Scientist: The target is a bacterial transposon-transfer assisting protein: MKNFTVEEINLMCCFNTSSRKRLIDDMKSVTLNDMDGEIAELMYKTVRKLEAMTDAEFEELYIMPDGMVDD

The starting design is an antibody Fv: VH: QVQLQESGPGLVKPSETLSLTCTVSGGSSSIKYYTWIRQPPGKGLEWIGYISKSGSTKYNPSLKSRVTISVDTSKSQFSLKLSSVTAADTAVYYCATTPDDSGSNNLEIDVWGHGTTVTVSS VL: DIQMTQSPSSVSASVGDRVTITCRASQGIIFKLAWYQQKPGKAPKLLIYAAFRLQSGVPSRFSGSGSGTDFTLTISSLQPEDFATYYCQQYYSTPWTFGQGTKVEIK

Computed backbone of the complex, before any changes:
Amino acid sequence: MKNFTVEEINLMCCFNTSSRKRLIDDMKSVTLNDMDGEIAELMYKTVRKLEAMTDAEFEELYIMPDGMVDD
Amino acid sequence: QVQLQESGPGLVKPSETLSLTCTVSGGSSSIKYYTWIRQPPGKGLEWIGYISKSGSTKYNPSLKSRVTISVDTSKSQFSLKLSSVTAADTAVYYCATTPDDSGSNNLEIDVWGHGTTVTVSS
Amino acid sequence: DIQMTQSPSSVSASVGDRVTITCRASQGIIFKLAWYQQKPGKAPKLLIYAAFRLQSGVPSRFSGSGSGTDFTLTISSLQPEDFATYYCQQYYSTPWTFGQGTKVEIK
């Protein structure tokens, strides 16, 4: 449940990560019609994982782009 | 509302250290990353490196550790030092910032300074 | 390092034309791509971030699309103030890298 891939973490960083619900809503608001199929699948899988977890589990995540400076 | 202004010598001799300061003004918004970028005459943009507000740095490996970027948040300034300069370091130098955008970690560079020309010449 | 390749290097266009500029990354960058406009003697100005998000204050005739490795900047109806050089830039991994630029000039 808590195992997001590096690609999934990097995807989530492009959206509002202030809460699980806001992240899901922000990701769902993006129109997928013009999106590369692999990225659309990544979006779908990431949203499914977020929907399957609790808000408490989400609050334990550290969502920071891989390879960036520590904050 | 954030505004940036580069300052420092426009002429630097070969083998010496180029030293620039960027003064940040125009708001209380948080800044996540402080970045230096340069553009040689008639050429494209080259990322030099950044420093986070906590002091963590990343530098372009092409500059072979000649680079030091530092930040002084109490003075609203950050700086670039580039050691052992050659004519290849002649460029317009820009400071730039990434906002601390609540709720996301996009790393867009939204504010740029005006640029300062640095010429490396004997 | 991720190489960014822009196409075309230049385009001659008239006011009102639809202009399309492409940017290709040497490896996947998801949506971590920005577009900048630069006029002679001026600093770059952010137009688009996250491949598709319009920066505040940027006219809606500018739009971005693409994901993964292939990205597009579109100007739906070119205006006189849009003659400039345009750069893409990835921020997926360091070093951050820019495309070589596309000059949009008056035909």

How does it sit?

Colleague: Structures and binding effects here are all computed, not measured, and may be mistaken. Numbering runs sequentially along each chain. I label antibody residues heavy or light, and the rest are the target's.

Light Ile30 and Phe31 in CDR-L1 cover a hydrophobic patch around Leu11 and Ile39, and light Arg53 forms a salt bridge with Asp26. CDR-H3 hydrogen-bonds to the backbone of Cys13, Cys14, Thr17 and Ile63, while heavy Tyr50 and Leu107 rest against Met68.

Scientist: In which direction does heavy Asn105→Pro push binding?

Colleague: Nowhere; predicted binding stays about level. This CDR-H3 residue keeps Cys13 but gives up Pro65 and its hydrogen bond to the Ile63 backbone. Proline's new packing on Thr17 may compensate here. The starting design remains the reference, our best so far.

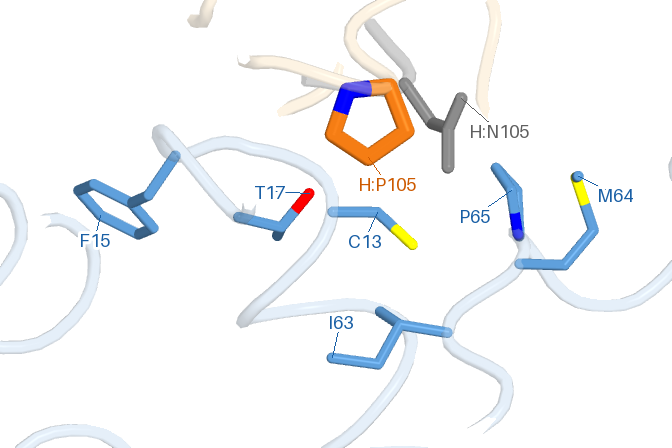
Heavy Asn105→Pro near Cys13, Thr17, Ile63 and Pro65, with the old side chain gray, the new one orange and target residues blue. In every panel, a dashed line is a polar contact in that particular model; a bond that most other predictions lack is treated as absent in the text.

Scientist: How would light Phe52→Ala change engagement with the target?

Colleague: It weakens predicted engagement. The CDR-L2 phenylalanine lies against Val30, and with alanine the complex has no reliable placement. A methyl group probably cannot replace the ring's hydrophobic surface.

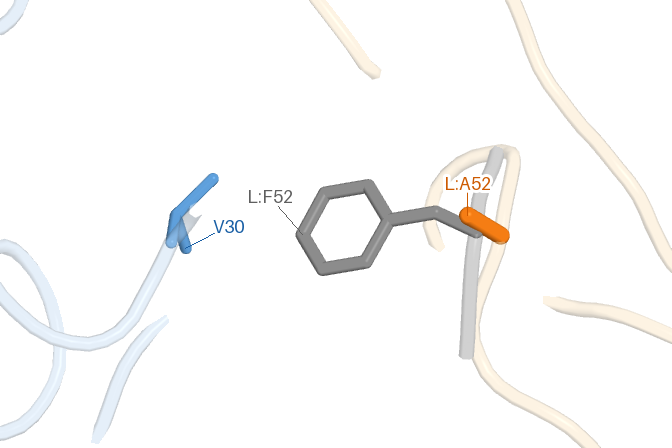
Light Phe52→Ala beside Val30.

Scientist: Does heavy Tyr34→Trp give better affinity than the reference has?

Colleague: Yes, better predicted affinity, so it becomes the reference. Neither residue at this CDR-H1 position touches the target steadily. Elsewhere, heavy Ser54 gains a hydrogen bond to Asp66 and heavy Asn105 leaves Pro65. The larger ring may act indirectly, by adjusting nearby loops.

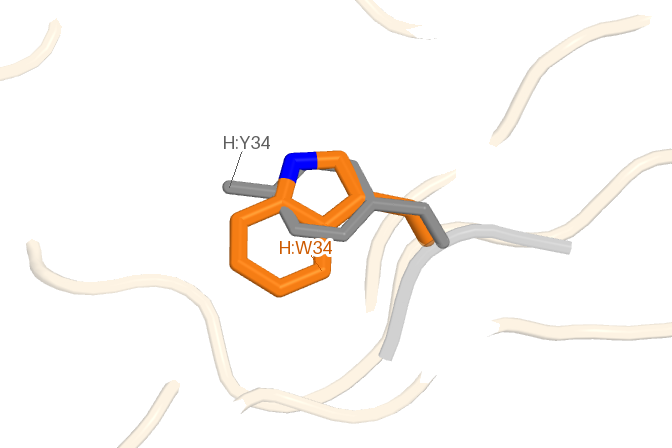
Heavy Tyr34→Trp, with no target residue close enough to draw.

Scientist: Would heavy Ser104→Glu + light Phe52→Val leave it binding any differently?

Colleague: Yes, far more weakly, by prediction. The CDR-H3 serine sits against Phe15 and the phenylalanine against Val30, but the mutant has no dependable pose. Shrinking light 52 again is suspect, though the added charge could also contribute.

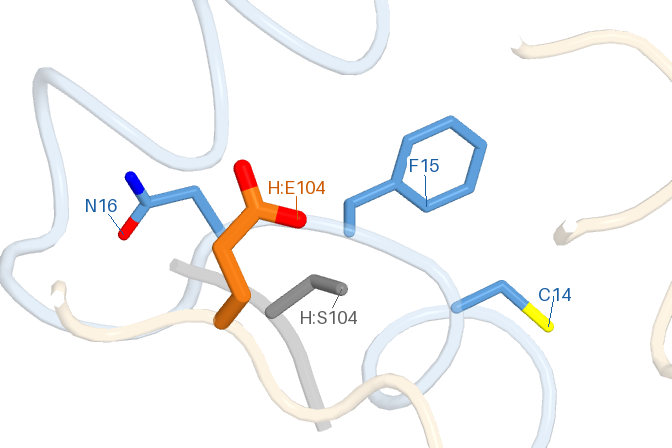
Heavy Ser104→Glu near Cys14, Phe15 and Asn16.

Scientist: Say we engineered in heavy Ser56→Asn. Gain, loss, or no real change?

Colleague: A predicted loss. The CDR-H2 serine has no steady contact, and asparagine only grazes Val69 and Asp70. Heavy Asn105 gains a bond to the Ile63 backbone, but heavy Tyr33 leaves Met68 and light Lys32 loses a hydrogen bond to Asn10. In this setting, the amide seems to add little to offset those losses.

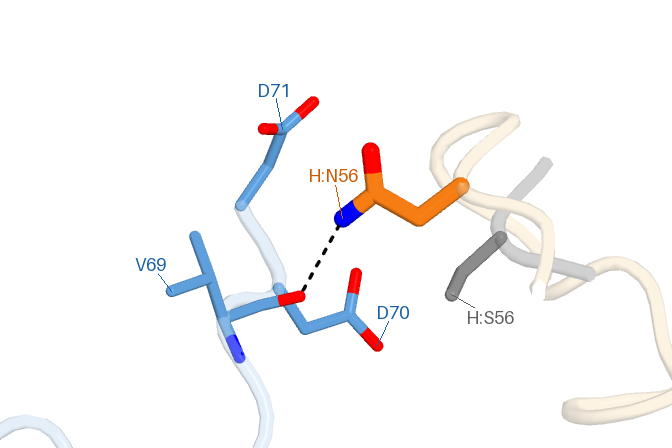
Heavy Ser56→Asn near Val69, Asp70 and Asp71.

Scientist: Will the target be bound less tightly after heavy Tyr50→Met + heavy Asn106→Phe?

Colleague: No, about equally tightly in the prediction, so the reference stands. Methionine in CDR-H2 just brushes Met68, as tyrosine does in the reference. Phenylalanine in CDR-H3 trades hydrogen bonds to the Cys13 and Cys14 backbone for packing on Cys14 and Phe15. Heavy Ser54 loses Asp66, while heavy Gly103 gains bonds to Thr17 and Ser18, so the exchanges may cancel.

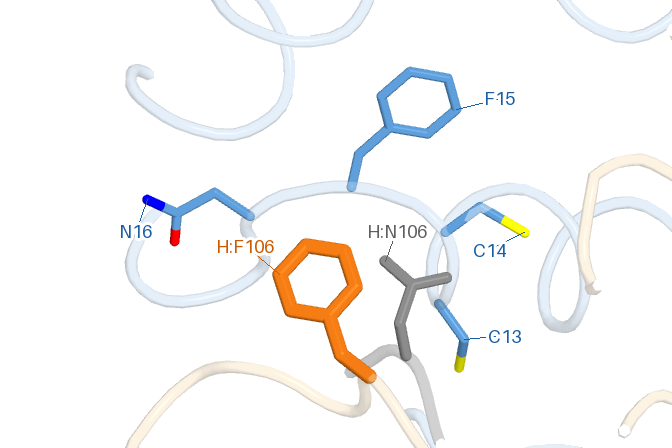
Heavy Asn106→Phe beside Cys13, Cys14 and Phe15.

Scientist: Which way does heavy Asn106→Phe + light Phe31→Ile push binding?

Colleague: Downward, as modelled. This time heavy Phe106 merely skims Cys13, with no hydrogen bonds. Light Phe31 spans Leu11, Phe15, Met35 and Ile39, whereas isoleucine reaches only Cys14 and Phe15. The patch probably needs a broader side chain, though either mutation could be costly.

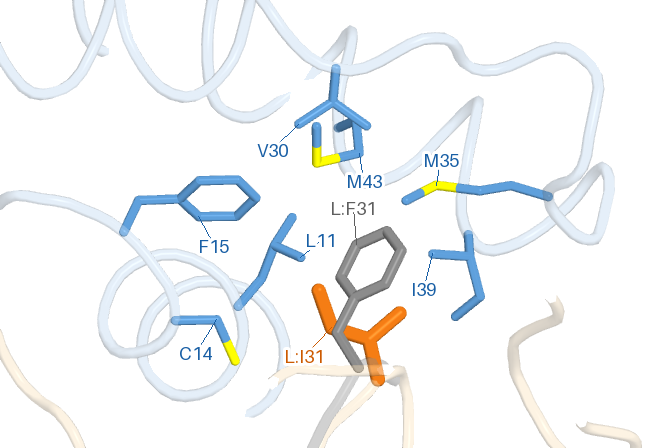
Light Phe31→Ile among Leu11, Cys14, Phe15, Met35 and Ile39.

Scientist: What would heavy Ser54→Arg + light Trp96→Arg do to engagement?

Colleague: Weaken it, according to the prediction. The CDR-H2 serine's hydrogen bond to Asp66 gives way to a glancing contact with Asp71. In CDR-L3, arginine loses tryptophan's packing on Met68, and heavy Leu107 loses Met68 too. The target's tail is acidic, but neither arginine finds a salt bridge, and methionine likely prefers a nonpolar neighbor.

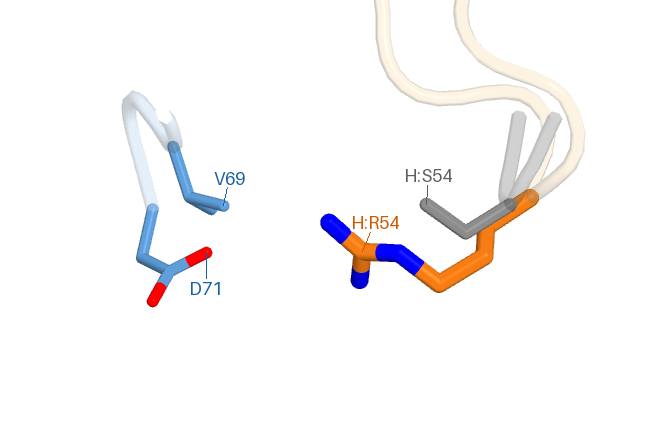
Heavy Ser54→Arg near Val69 and Asp71, with the old binder laid onto the new pose.

Scientist: Does heavy Tyr33→Leu + heavy Gly103→Asn improve on the reference's affinity?

Colleague: Yes, computed affinity is better, and both mutations carry forward. Leucine in CDR-H1 gives up tyrosine's contacts with Asp66 and Met68, only brushing Val69. At heavy 103 in CDR-H3, backbone hydrogen bonding moves from Asn16 to Thr17. Heavy Tyr50, Lys58 and Asn105 gain bonds to the backbone of Met68, Gly67 and Ile63 respectively, though some bonds elsewhere go. The tail may be better seated, but neither mutation can take sole credit.

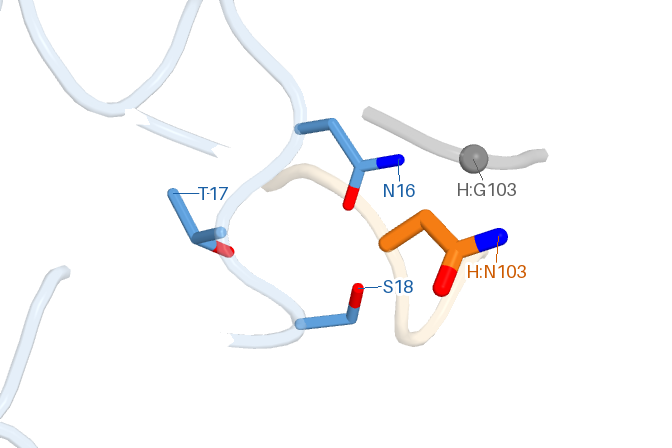
Heavy Gly103→Asn beside Asn16, Thr17 and Ser18.

Scientist: Would heavy Asn103→Gly + heavy Asn105→Pro bind differently from this reference?

Colleague: Yes, it is expected to bind more weakly. Glycine keeps a backbone bond with Thr17. Proline still packs on Cys13, but lacks both the backbone NH and the side-chain amide, and the hydrogen bonds to Cys13 and Ile63 vanish. Heavy Tyr50 and Lys58 also lose their bonds to the tail.

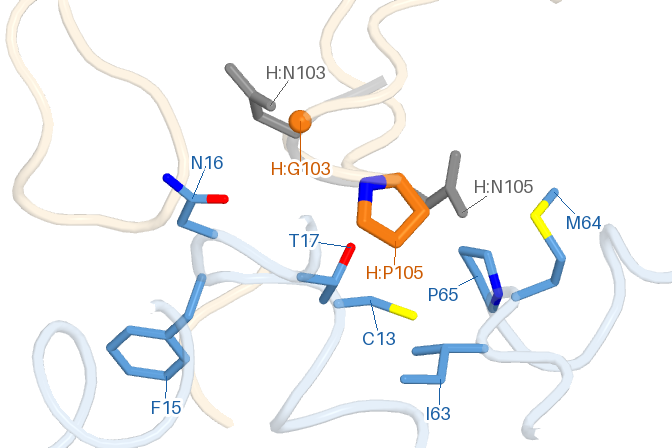
Heavy Asn105→Pro and heavy Asn103→Gly near Cys13, Thr17, Ile63 and Met64.

Scientist: Suppose we put in heavy Ser56→Thr + light Tyr91→Ile. Gain, loss, or neither?

Colleague: A large predicted loss. Threonine grazes Val69 instead of Asp70, and isoleucine in CDR-L3 loses tyrosine's faint contact with Met68. Those small changes hardly explain it. The damage may be indirect, since heavy Tyr50, Lys58 and Asn105 lose bonds to the Met68, Gly67 and Cys13 backbone.

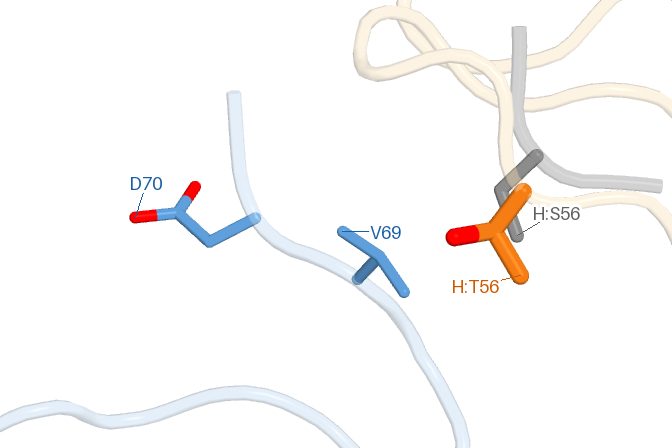
Heavy Ser56→Thr near Val69 and Asp70.

Scientist: Is the target held less tightly after heavy Ser30→Asn + heavy Asn105→Pro?

Colleague: Yes, less tightly in the model. Heavy 30, in CDR-H1, makes no steady contact either way. Proline again forfeits the bonds to Cys13 and Ile63, while light Tyr92 loses its bond to Glu7 and light Thr94 leaves Met68. Proline may cost more now that heavy Asn105 also bonds to Cys13, though this trial doesn't isolate it.

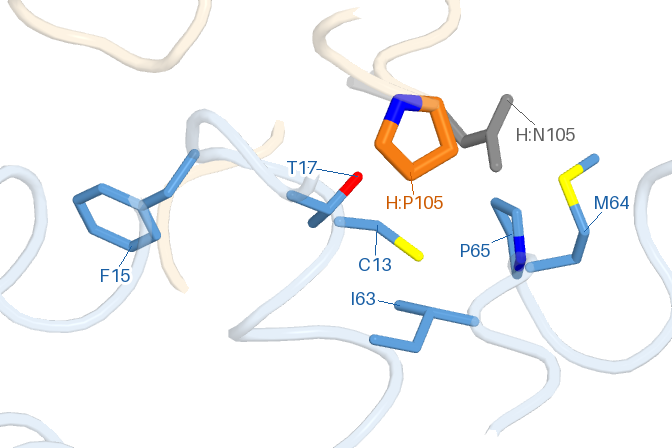
Heavy Asn105→Pro near Cys13, Thr17, Ile63 and Met64.

Scientist: In which direction does heavy Ser56→Asn + light Thr94→Leu move binding?

Colleague: Upward, by prediction, and the pair joins the reference. Where serine only brushes Asp70, asparagine hydrogen-bonds to the Val69 backbone. Leucine in CDR-L3 packs on Met68 as threonine does, but offers more nonpolar surface. The same asparagine alone fares worse on an earlier reference, so any benefit seems to depend on the leucine or the intervening mutations.

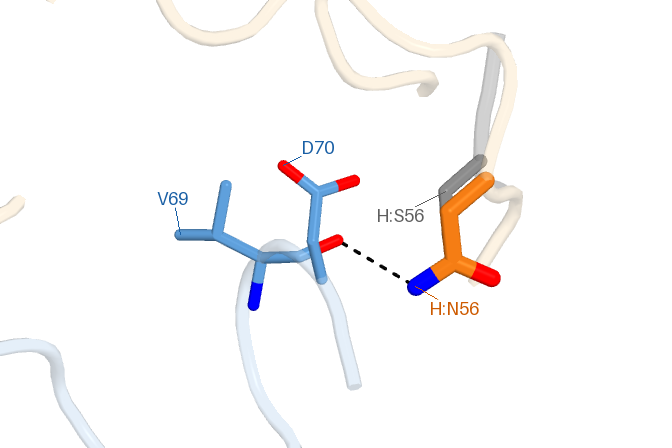
Heavy Ser56→Asn beside Val69 and Asp70.

Scientist: How would heavy Tyr50→Leu + light Ile30→Glu affect engagement?

Colleague: Modelled engagement weakens. Leucine packs on Val69 but loses tyrosine's packing and hydrogen bond at Met68. Glutamate keeps Asn10 and abandons Leu11 and Ile39, plausibly because a charge suits that greasy patch poorly. The pose shifts, and CDR-H3 loses bonds to Cys13 and Ile63.

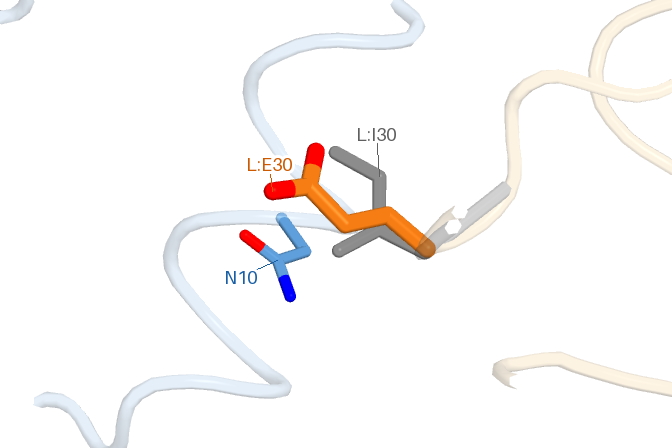
Light Ile30→Glu beside Asn10, with the old binder laid onto the new pose.

Scientist: Does heavy Asn56→Gln give better affinity than the reference?

Colleague: No, far poorer predicted affinity. The bond to the Val69 backbone disappears with no steady contact in its place, and light Tyr92 loses Glu7. Glutamine has the same amide, so its extra methylene probably puts that group out of position.

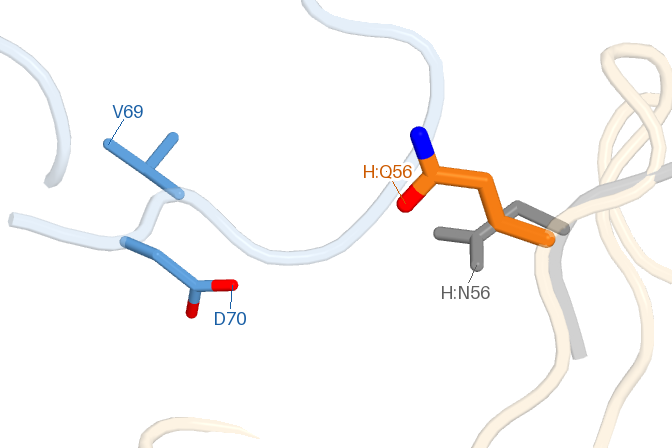
Heavy Asn56→Gln near Val69 and Asp70.

Scientist: Would heavy Asp101→Val + light Leu94→Thr make any difference to binding?

Colleague: Yes, computed binding is much weaker. Threonine loses leucine's contact with Met68, and heavy Tyr50 loses its bond to that residue's backbone. Heavy 101 has no steady target contact in either form, but might shape CDR-H3, so the reversion may not be the whole cause.

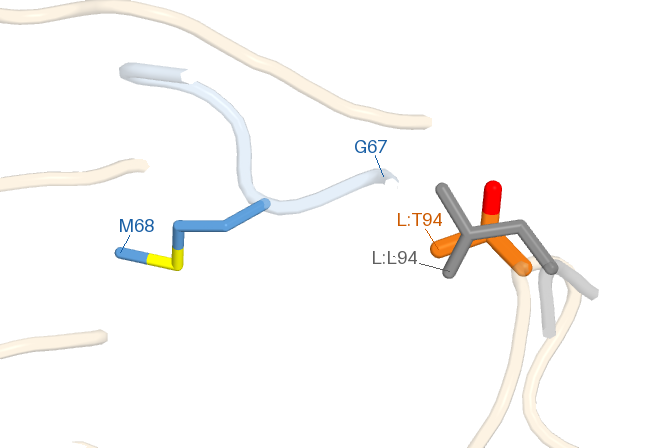
Light Leu94→Thr near Gly67 and Met68.

Scientist: Say we introduced heavy Asn103→Gly + heavy Leu107→Pro. Gain, loss, or no real change?

Colleague: A large loss is predicted. Glycine only skims the loop from Phe15 to Ser18, without the backbone bond to Thr17. Proline keeps Met68 but loses leucine's reach to Pro65 and Val69. Heavy Asn106 also loses its bond to Cys13, suggesting that the pair distorts CDR-H3.

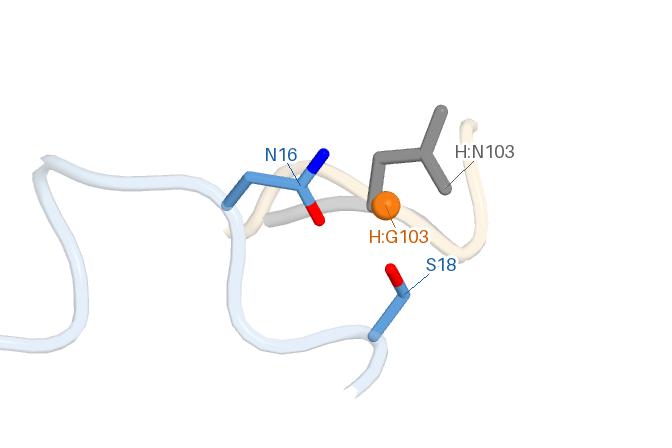
Heavy Asn103→Gly near Asn16 and Ser18.

Scientist: Will the target be bound less tightly after heavy Asn105→Leu + light Phe31→Met?

Colleague: Yes, far less tightly, as predicted. Leucine keeps the packing on Cys13 and Met64, but its side chain cannot hydrogen-bond to Ile63. Methionine retains only Met35, where phenylalanine also covers Leu11, Phe15, Ile39 and Met43. Hydrophobicity alone seems insufficient, though I can't divide the cost between them.

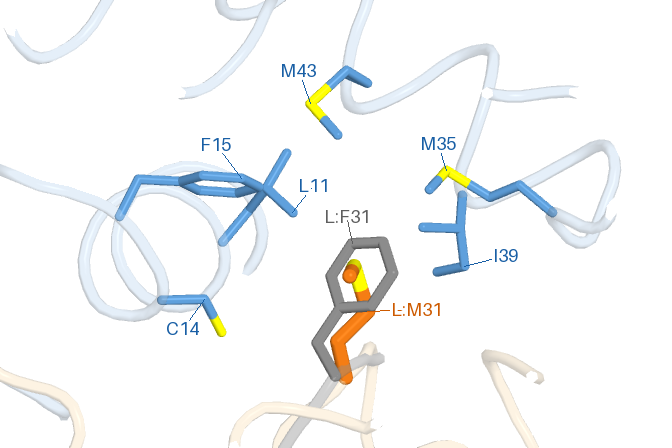
Light Phe31→Met among Leu11, Phe15, Met35, Ile39 and Met43.

Scientist: Which design comes out best overall?

Colleague: The one carrying heavy Tyr33→Leu + heavy Tyr34→Trp + heavy Ser56→Asn + heavy Gly103→Asn + light Thr94→Leu. It is predicted to bind far better than the starting design, with a confidently modelled interface.

Its sequence is: VH: QVQLQESGPGLVKPSETLSLTCTVSGGSSSIKLWTWIRQPPGKGLEWIGYISKSGNTKYNPSLKSRVTISVDTSKSQFSLKLSSVTAADTAVYYCATTPDDSNSNNLEIDVWGHGTTVTVSS VL: DIQMTQSPSSVSASVGDRVTITCRASQGIIFKLAWYQQKPGKAPKLLIYAAFRLQSGVPSRFSGSGSGTDFTLTISSLQPEDFATYYCQQYYSLPWTFGQGTKVEIK

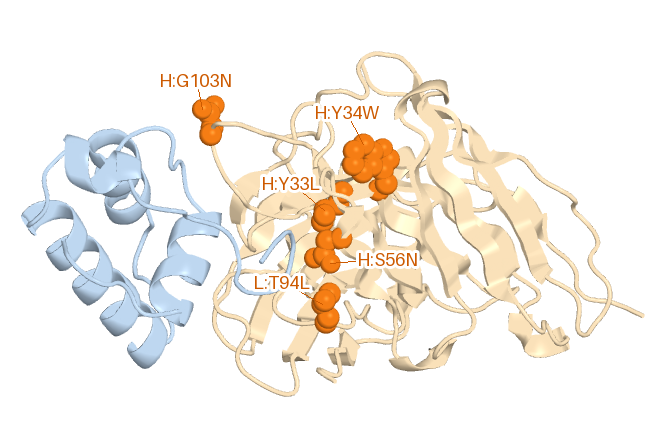
The whole final complex, with the target pale blue, the binder pale orange and side chains that differ from the start as orange spheres.

Scientist: So what does this target want from a binder?

Colleague: The predictions favor broad hydrophobic cover from the light chain: Ile30 and an aromatic Phe31 over the target's Leu11 and Ile39 patch, and another ring, Phe52, against its Phe15 and Val30. Alongside, light Arg53 pairs with Asp26 and light Tyr92 bonds to Glu7.

They also favor nonpolar side chains around Met68, from light Leu94, light Trp96 and heavy Leu107, together with hydrogen bonds to exposed target backbone. Heavy Tyr50, Asn56 and Lys58 hold the stretch from Gly67 to Val69, while heavy Asn103, Asn105 and Asn106 hold Thr17, Ile63 and Cys13. Heavy Trp34 appears to help without a steady contact of its own.

They argue against shrinking light Phe31 or Phe52, putting charge against the hydrophobic patches, lengthening heavy Asn56, or adding proline to the final CDR-H3. Many of those lessons come from paired mutations, so they are less certain for any single position.